Q: The target is an alpha/beta fold hydrolase from Oscillatoriophycideae: MHSTPLLLIHPIGVGLSRQFWHRFCSAWYQSGCTNPIYNPDLLGCGESEMPHIAYTPADWAAQLQHFLQTVIQKPVTLVVQGALLPVALELVQLQTQPNLIQKVALHNESMIEE

The starting binder is a nanobody: QVQLVESGGGVVQAGGSLRLSCAASGSDFSIFLVAWYRQAPGNVRRLVAAILLYGGRTNYEDSVRGRFTISRDNAENTVSLQMNSLKPEDTAIYYCNVKAYPRRSGDEYSSWGQGTQVTVSS

Modelled complex:
């Protein structure tokens, strides 16, 4: 039986991207866990050529719903940096049948963690 | 890879209209964002318009707002840029850019078209 995939939601801020989760991912695999990890950059992050639009939580939720439906295609545990809880809540409200969110876990680390 | 074909460029008089199209092909990608950029001679490539394919939200550069409309044709898997009330300063090479996820991968992929020339004469 394969472990439930993790979908990571990184915080928004100057210079923040999926790189926020680097230490988490390293620790996760060093502990022997085999869950697949999906760690996409949110719209407007990580890419220098991304259109400079004022993205909203609804935009990010729609992005992640699309990602769930077309890339992952199976139920996940969401791992959410606490400031992004509004995005996770929007995403939960977008679920249909089948529901692709099995669990939501909050990760409440400081954005200035080193 | 996603392959892009732009079309619809050409020469038009000021006040005229053109419709650019961007057709994407590739069976292993899920496109989530399409943008049009333009590059005038001697200038950097600049965003003109963008559309988020889920939710349909659009954005425009201020100088084209109200004149240009970006839209998706769901039946043809194409994105179009309707350009009305064209001005000489709209003269540029127009590029289509897509952001996509490869199927079964979390990596983001970006692809550019070859560009199509738009020339607006006085």
């Amino acid at each position: 039986m394969h472990s439930t995939p993790l979908l990571l939601i990184h915080p928004i801020g100057v210079g923040l991207s999926r790189q926020f989760w680097h230490r988490f991912c390293s620790a996760w695999y060093q502990s022997g866990c085999t869950n697949p990890i999906y760690n996409p950059d949110l719209l407007g992050c990580g890419e220098s050529e991304m259109p400079h639009i004022a993205y909203t939580p609804a935009d990010w939720a729609a992005q992640l719903q699309h990602f769930l439906q077309t890339v992952i295609q199976k139920p996940v545990t969401l791992v959410v940096q606490g400031a992004l809880l509004p995005v996770a809540l929007e995403l939960v409200q977008l679920q249909t049948q089948p529901n692709l969110i099995q669990k939501v876990a909050l990760h409440n680390e400081s954005m200035i963690e080193e | 890879q996603v392959q892009l074909v732009e079309s619809g460029g050409g020469v038009v008089q000021a006040g005229g209209s053109l419709r650019l199209s961007c057709a994407a092909s590739g069976s292993d990608f899920s496109i989530f964002l399409v943008a049009w950029y333009r590059q005038a001679p001697g200038n950097v490539r600049r965003l003109v318009a963008a559309i988020l394919l889920y939710g349909g939200r659009t954005n425009y550069e201020d100088s084209v707002r109200g004149r240009f409309t970006i839209s998706r044709d769901n039946a043809e898997n194409t994105v179009s840029l309707q350009m009305n009330s064209l001005k000489p300063e709209d003269t540029a090479i127009y590029y289509c850019n897509v952001k996509a996820y490869p199927r079964r991968s979390g990596d983001e992929y970006s692809s550019w078209g070859q560009g199509t020339q738009v020339t607006v004469s006085s």

Where do they meet?

A: The site combines helical target residues, including D59, Q63, H66, F67 and V71, with loop residues such as L43, P51 and I53. The nanobody reaches it with its three binding loops, CDR1 to CDR3, and part of its framework. All structures and outcomes here are computed, not measured in experiments.

Numbering runs sequentially along each chain rather than following an antibody scheme, and residues belong to the binder unless marked as the target's. Each variant is built on and compared with the reference, the best design so far.

Q: What does G55N in CDR2 do?

A: It is predicted to bind better and becomes the reference. Glycine makes no consistent contact, whereas asparagine rests against target A62, plausibly filling space beside the helix. Elsewhere, K99 gains a hydrogen bond to the backbone of target M50, and L52 loses touch with target L43.

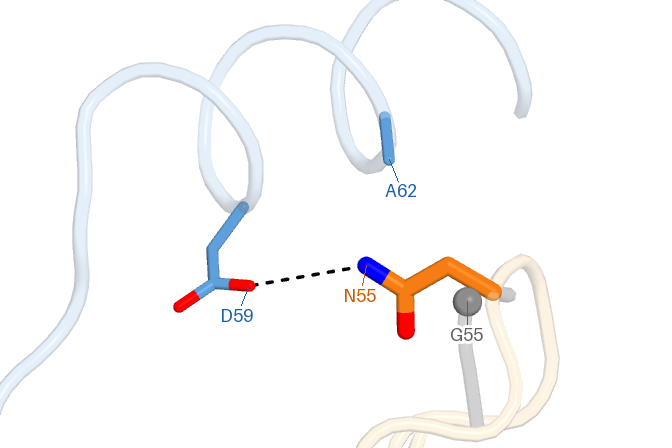
G55N beside target D59 and A62, with the old residue in gray, the new one in orange and the target's in blue. Here and below, any dashes link polar atoms that lie close in one sampled model; the text goes by what most predictions agree on, which may be fewer bonds.

Q: What about L52P/K99R, in CDR2 and CDR3?

A: This variant is predicted to bind worse. Proline gives up leucine's contact with target D59. Arginine lies against target S48, abandoning the packing and backbone hydrogen bond that lysine makes with target M50. Either loss could be responsible, and keeping a charge evidently need not keep the same partner.

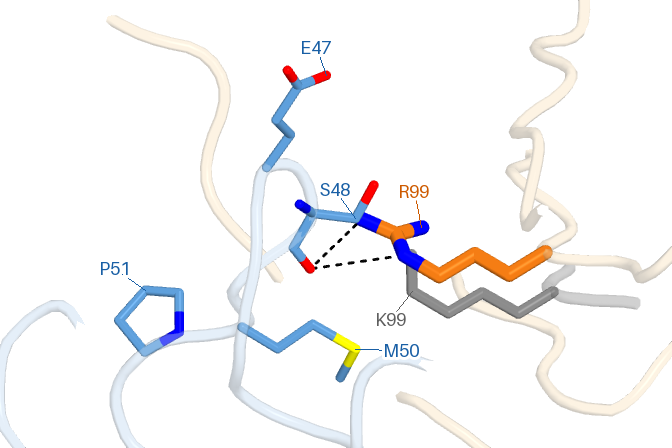
K99R with target E47, S48, M50 and P51.

Q: And L52P/G106Q, in the same loops?

A: Predicted binding is again worse. In the reference, L52 meets target D59 and G106 grazes target F67 and V71. The variant cannot be placed reliably, so its contacts are unknown. L52P is common to both setbacks, and proline may distort CDR2 by restricting its backbone, but neither variant isolates it.

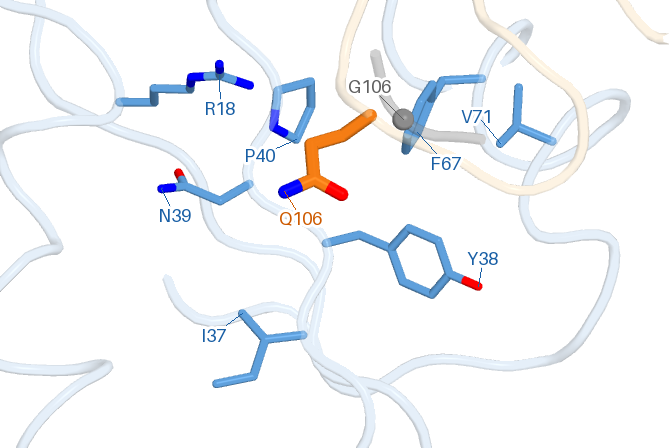
G106Q with nearby target residues, including Y38, F67 and V71.

Q: How does Y54R/Y101F fare?

A: It is predicted to bind far worse, with no dependable model of the complex. Y54 in CDR2 normally lies along target A62, Q63 and H66. Y101 in CDR3 hydrogen-bonds to target Q63 and covers target H66, F67 and V71. The variant replaces one ring with a long, charged chain and strips the hydroxyl from the other, and the effects cannot be separated.

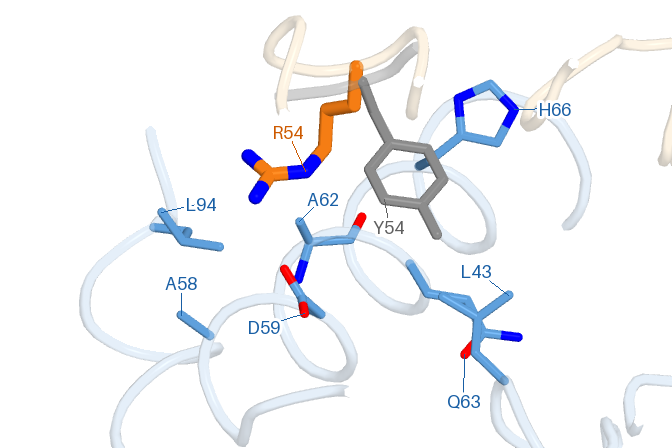
Y54R laid onto the earlier design's pose, near target A62, Q63 and H66.

Q: What happens with R57I in CDR2?

A: That substitution alone is predicted to bind far worse. R57 lies against target D59 and forms a salt bridge with it. Isoleucine offers the carboxylate neither a charge nor a side-chain hydrogen bond, which probably explains the loss, although the variant's placement is uncertain.

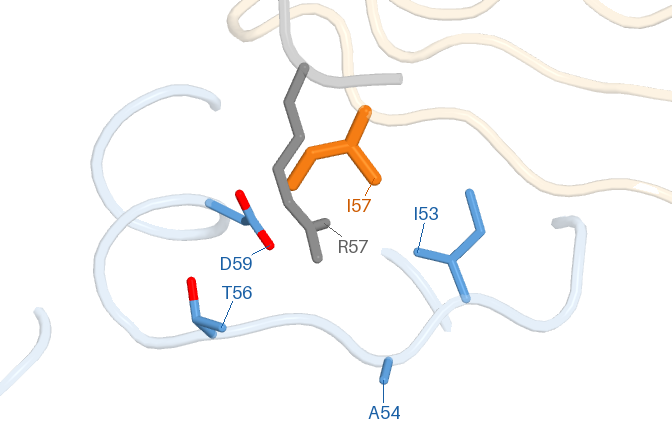
R57I with target I53, A54, T56 and D59.

Q: And R57N at the same position?

A: This one is predicted to bind worse, though the drop is smaller than with isoleucine. Asparagine is polar but short and neutral, so it cannot reproduce the salt bridge to target D59. No trustworthy pose shows what it does instead, but polarity alone seems insufficient here.

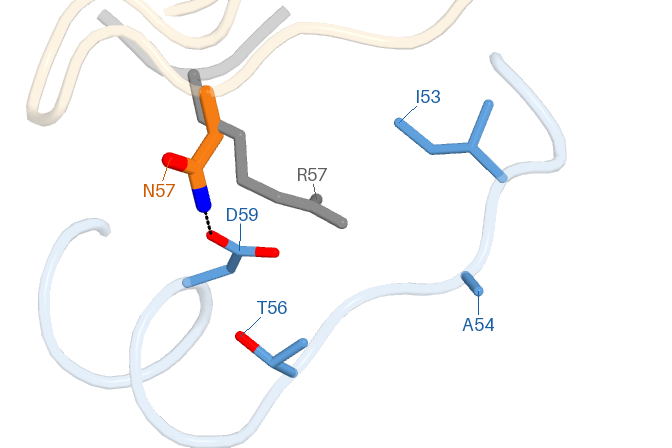
R57N beside target I53, A54, T56 and D59.

Q: What comes of N55D/N59K, both in CDR2?

A: The pair is predicted to bind far worse. In the reference, N55 touches target A62 and N59 touches target I53, while the variant has no reliable bound arrangement. Aspartate might be repelled by nearby target D59, or lysine might sit poorly beside the hydrophobic target I53.

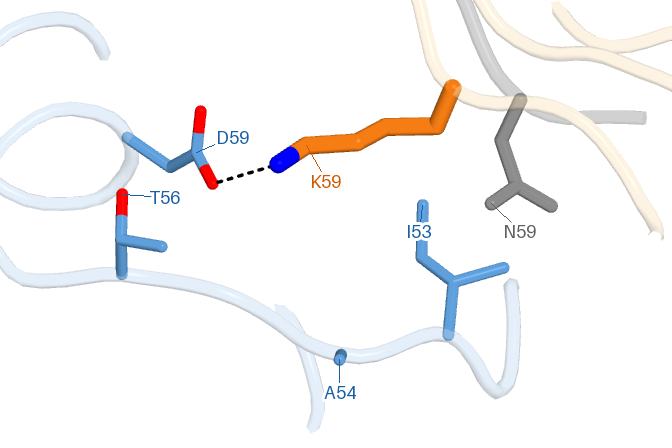
N59K with target I53, A54, T56 and D59.

Q: What about R57N/D107Y?

A: It is predicted to bind far worse. The charge that pairs with target D59 is gone, and D107 in CDR3, which only brushes target R18 in the reference, becomes a bulky neutral ring. The drop exceeds that of R57N alone, suggesting an added cost from D107Y, but the complex is too uncertain to show why.

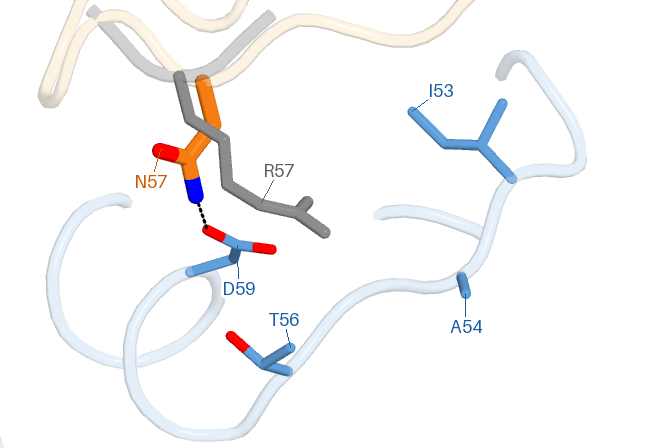
R57N near target I53, A54, T56 and D59.

Q: And Y54R/S105D?

A: Far worse binding is predicted, again without a credible pose. The ring against target A62, Q63 and H66 is removed, and S105 in CDR3, at the fringe of target F67 and V71, turns acidic. Both variants with Y54R fare badly, so arginine may not suit this helical surface, though each carries another substitution.

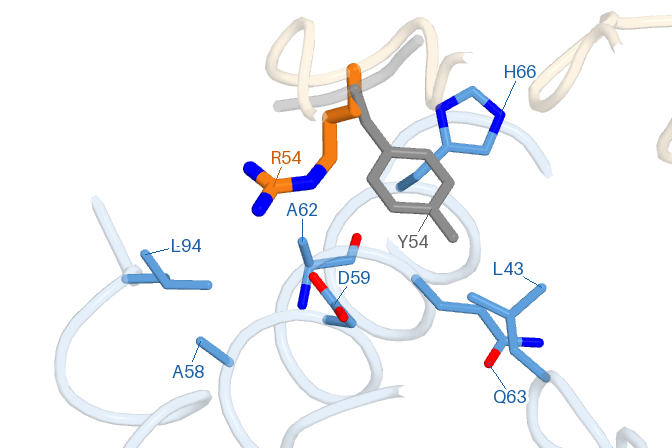
Y54R overlaid on the earlier design's pose, with target D59, A62, Q63 and H66.

Q: What does S30T/Y101K do, in CDR1 and CDR3?

A: It is predicted to bind about as well as the reference, which stays. S30 hydrogen-bonds to target H66 and touches target T70, whereas threonine only skims that histidine. Lysine holds none of the tyrosine's contacts with target Q63, H66, F67 and V71.

The pose shifts, however. L52 and Y54 reach target L43, K99 moves its backbone hydrogen bond from target M50 to target E49, and framework L47 leaves target P51. The new contacts may offset the lost ones.

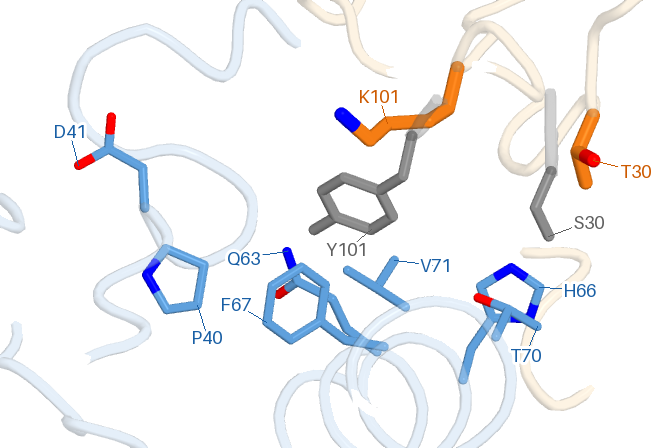
S30T/Y101K with target Q63, H66, F67, T70 and V71.

Q: How about G106I?

A: Predicted binding is essentially unchanged, so it is not kept. Where glycine hardly reaches target F67 and V71, isoleucine nestles against target Y38, N39, P40 and F67. L52 gains target L43, and K99 again switches from target M50 to target E49, but S30 lets go of target H66 and T70. A gain in CDR3 appears to be paid for in CDR1.

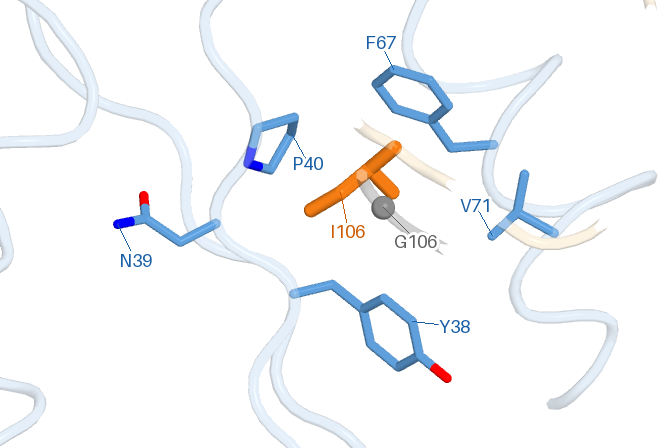
G106I with target Y38, N39, P40, F67 and V71.

Q: What does L33E in CDR1 give?

A: A variant predicted to bind worse. Leucine sits against target P51, while glutamate hydrogen-bonds to target H52 and Y55. Binder A35 and Y37 also engage target H52, but L47 loses target P51, and S30 loses target H66 and T70. The new polar bonds apparently do not repay these losses and the cost of drawing a charge out of water.

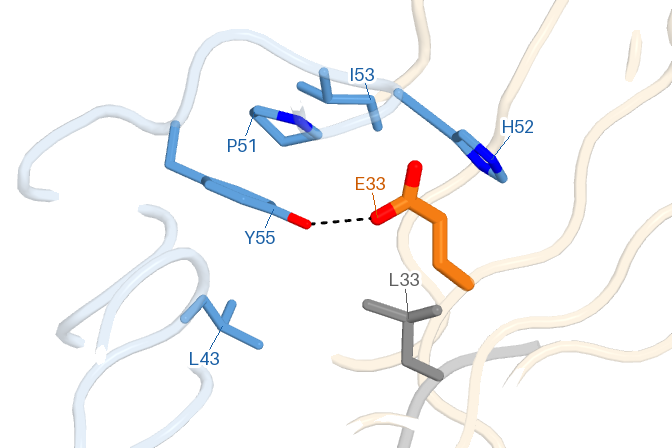
L33E with target P51, H52, I53 and Y55.

Q: And R104G/E108Q, both in CDR3?

A: Together they are predicted to bind worse. Position 104 stays in marginal contact with target V71, and glutamine retains glutamate's hydrogen bond and packing with target S48. The contacts do not explain the result.

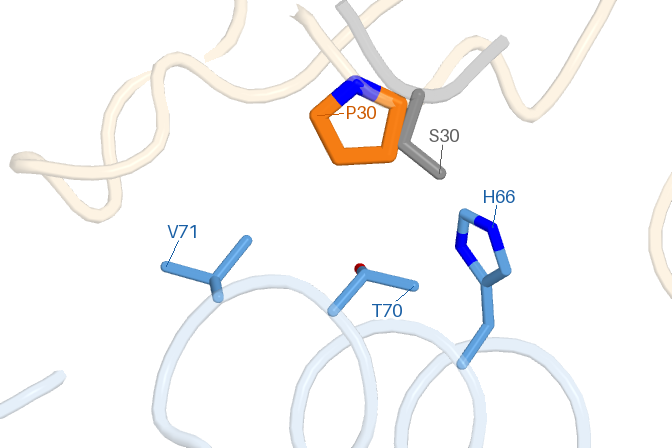
S30P with target H66, T70 and V71.

Q: That brings up S30P/N59A, which comes just before the CDR3 pair. How does it compare with the reference?

A: It is predicted to bind far worse, and its bound position is unresolved. Proline lacks the hydroxyl of S30, which hydrogen-bonds to target H66 and lies against target T70, and it may also reshape CDR1. Alanine offers target I53 less surface than N59 does. Either substitution could matter, and neither this variant nor R104G/E108Q is kept.

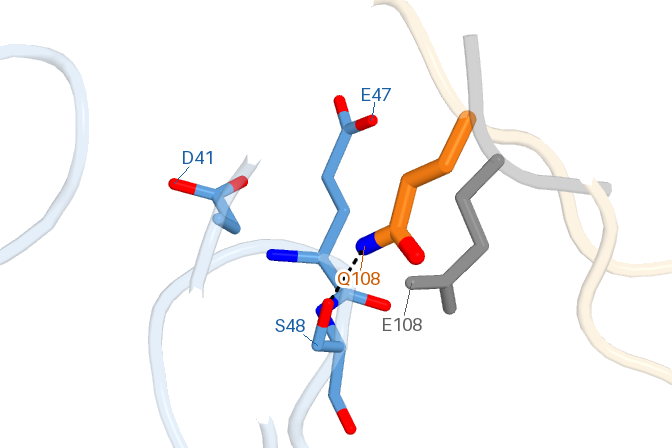
E108Q with target D41, E47 and S48.

Q: What does G106E do?

A: It is predicted to bind worse. Like isoleucine, glutamate extends from glycine's glancing contact to meet target Y38, N39, P40 and F67, while S30 loses target T70. Since isoleucine reaches the same residues without a net penalty, the likely problem is a negative charge against a largely nonpolar patch.

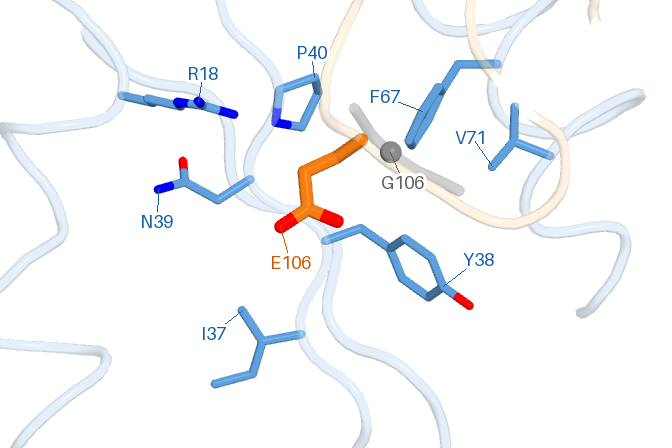
G106E among target Y38, N39, P40 and F67.

Q: What about Y54T/R103K?

A: This variant is predicted to bind better and becomes the reference, with G55N retained. Threonine keeps tyrosine's contacts with target A62 and H66, though not target Q63 in this model, and L52 gains target Y55. Position 103 in CDR3 has no lasting contact before or after. A compact residue at 54 may let CDR2 settle more comfortably, but a contribution from R103K cannot be excluded.

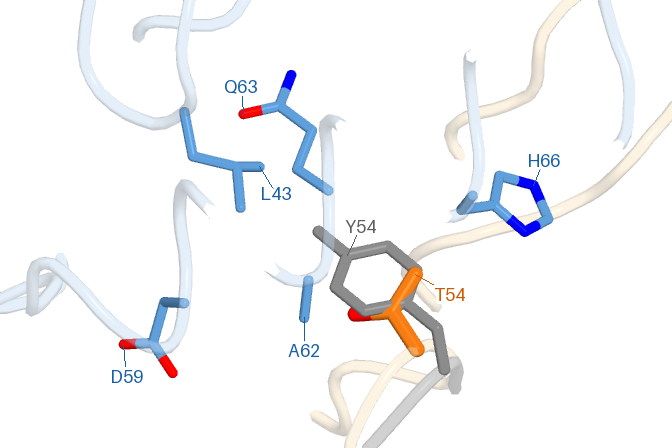
Y54T with target L43, D59, A62, Q63 and H66.

Q: How does P102S/R104G in CDR3 fare?

A: Better binding is predicted, and both substitutions join the reference. Position 102 only grazes target V71 either way, and position 104 holds no consistent contact, so local contacts offer no explanation. Elsewhere, L52 picks up target L43. A more flexible loop might ease the fit, but R104G also appears in the unfavorable pair with E108Q and cannot be credited alone.

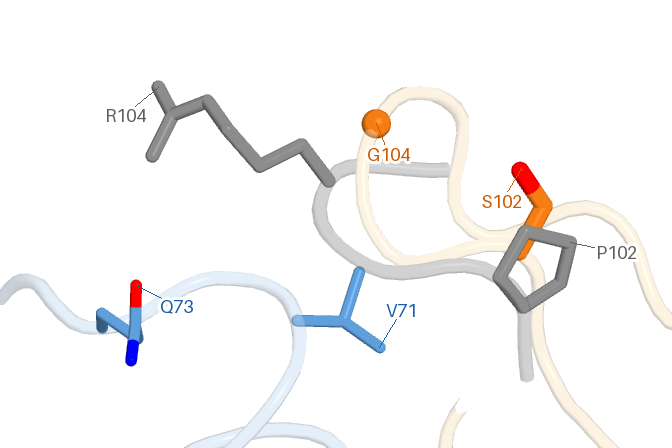
P102S/R104G near target V71 and Q73.

Q: And R57N/S105M on this reference?

A: It is predicted to bind worse. Asparagine hydrogen-bonds to target D59, but forfeits arginine's salt bridge and packing there, plus a hydrogen bond to the backbone of target A54. Serine at 105 skims target Y38, and methionine adds only a faint touch of target V71. Given the result for R57N alone, losing arginine is the likelier cause.

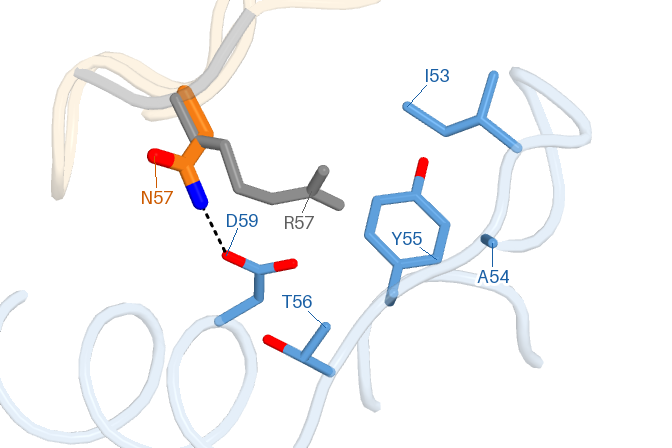
R57N with target I53, A54, Y55, T56 and D59.

Q: What happens with L33P?

A: Predicted binding is far worse. Proline keeps leucine's contact with target P51 and adds target I53 and Y55, while I31 reaches target Q63 and H66, and A50 meets target P51. Yet S30 loses its hydrogen bonds to target H66 and T70, and L52 leaves target L43. Both substitutions at 33 detach S30 from its hydrogen bonding, suggesting that leucine helps position CDR1.

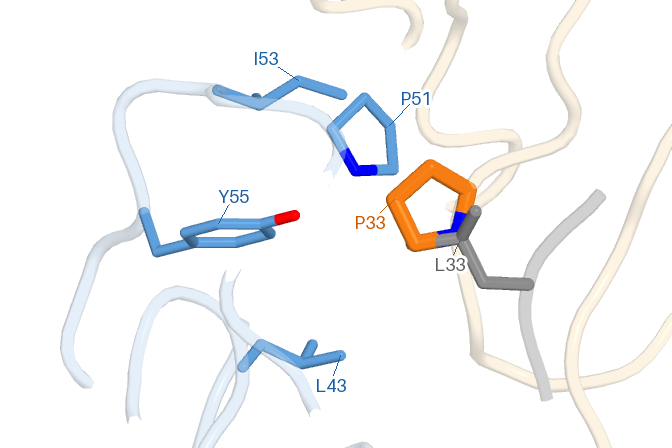
L33P with target L43, P51, I53 and Y55.

Q: Which design is best overall?

A: The one carrying Y54T/G55N/P102S/R103K/R104G, which is predicted to bind far better than the start and has a confidently modelled interface.

Its sequence is: QVQLVESGGGVVQAGGSLRLSCAASGSDFSIFLVAWYRQAPGNVRRLVAAILLTNGRTNYEDSVRGRFTISRDNAENTVSLQMNSLKPEDTAIYYCNVKAYSKGSGDEYSSWGQGTQVTVSS

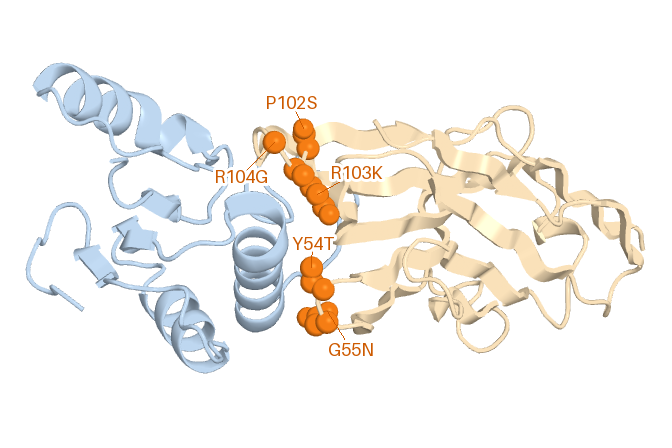
The whole final complex, with the target in pale blue, the binder in pale orange and side chains that differ from the start as orange spheres.

Q: So what does this target want from a binder?

A: The predictions most clearly favor arginine at 57, pairing with target D59 and bonding to the backbone of target A54. Nearby, they favor compact, neutral polar residues: in the final model, T54 lies against target A62, Q63 and H66, while N55 touches target A62 and hydrogen-bonds to target D59.

Hydrophobic side chains cover the target's loop, with L33 and L47 on target P51, F32 on target L43, and L52 on target L43 and Y55, while N59 meets target I53. S30 hydrogen-bonds to target H66 and T70, E108 to target S48, and Y101 to target Q63, although S30 and Y101 can change together at little predicted cost.

The predictions argue against isoleucine or asparagine at 57, glutamate or proline at 33, and glutamate at 106. Proline at 30 or 52 and arginine at 54 are also suspect, but only from paired substitutions. Added contacts appear to help most when the existing ones, especially in CDR1, stay in place.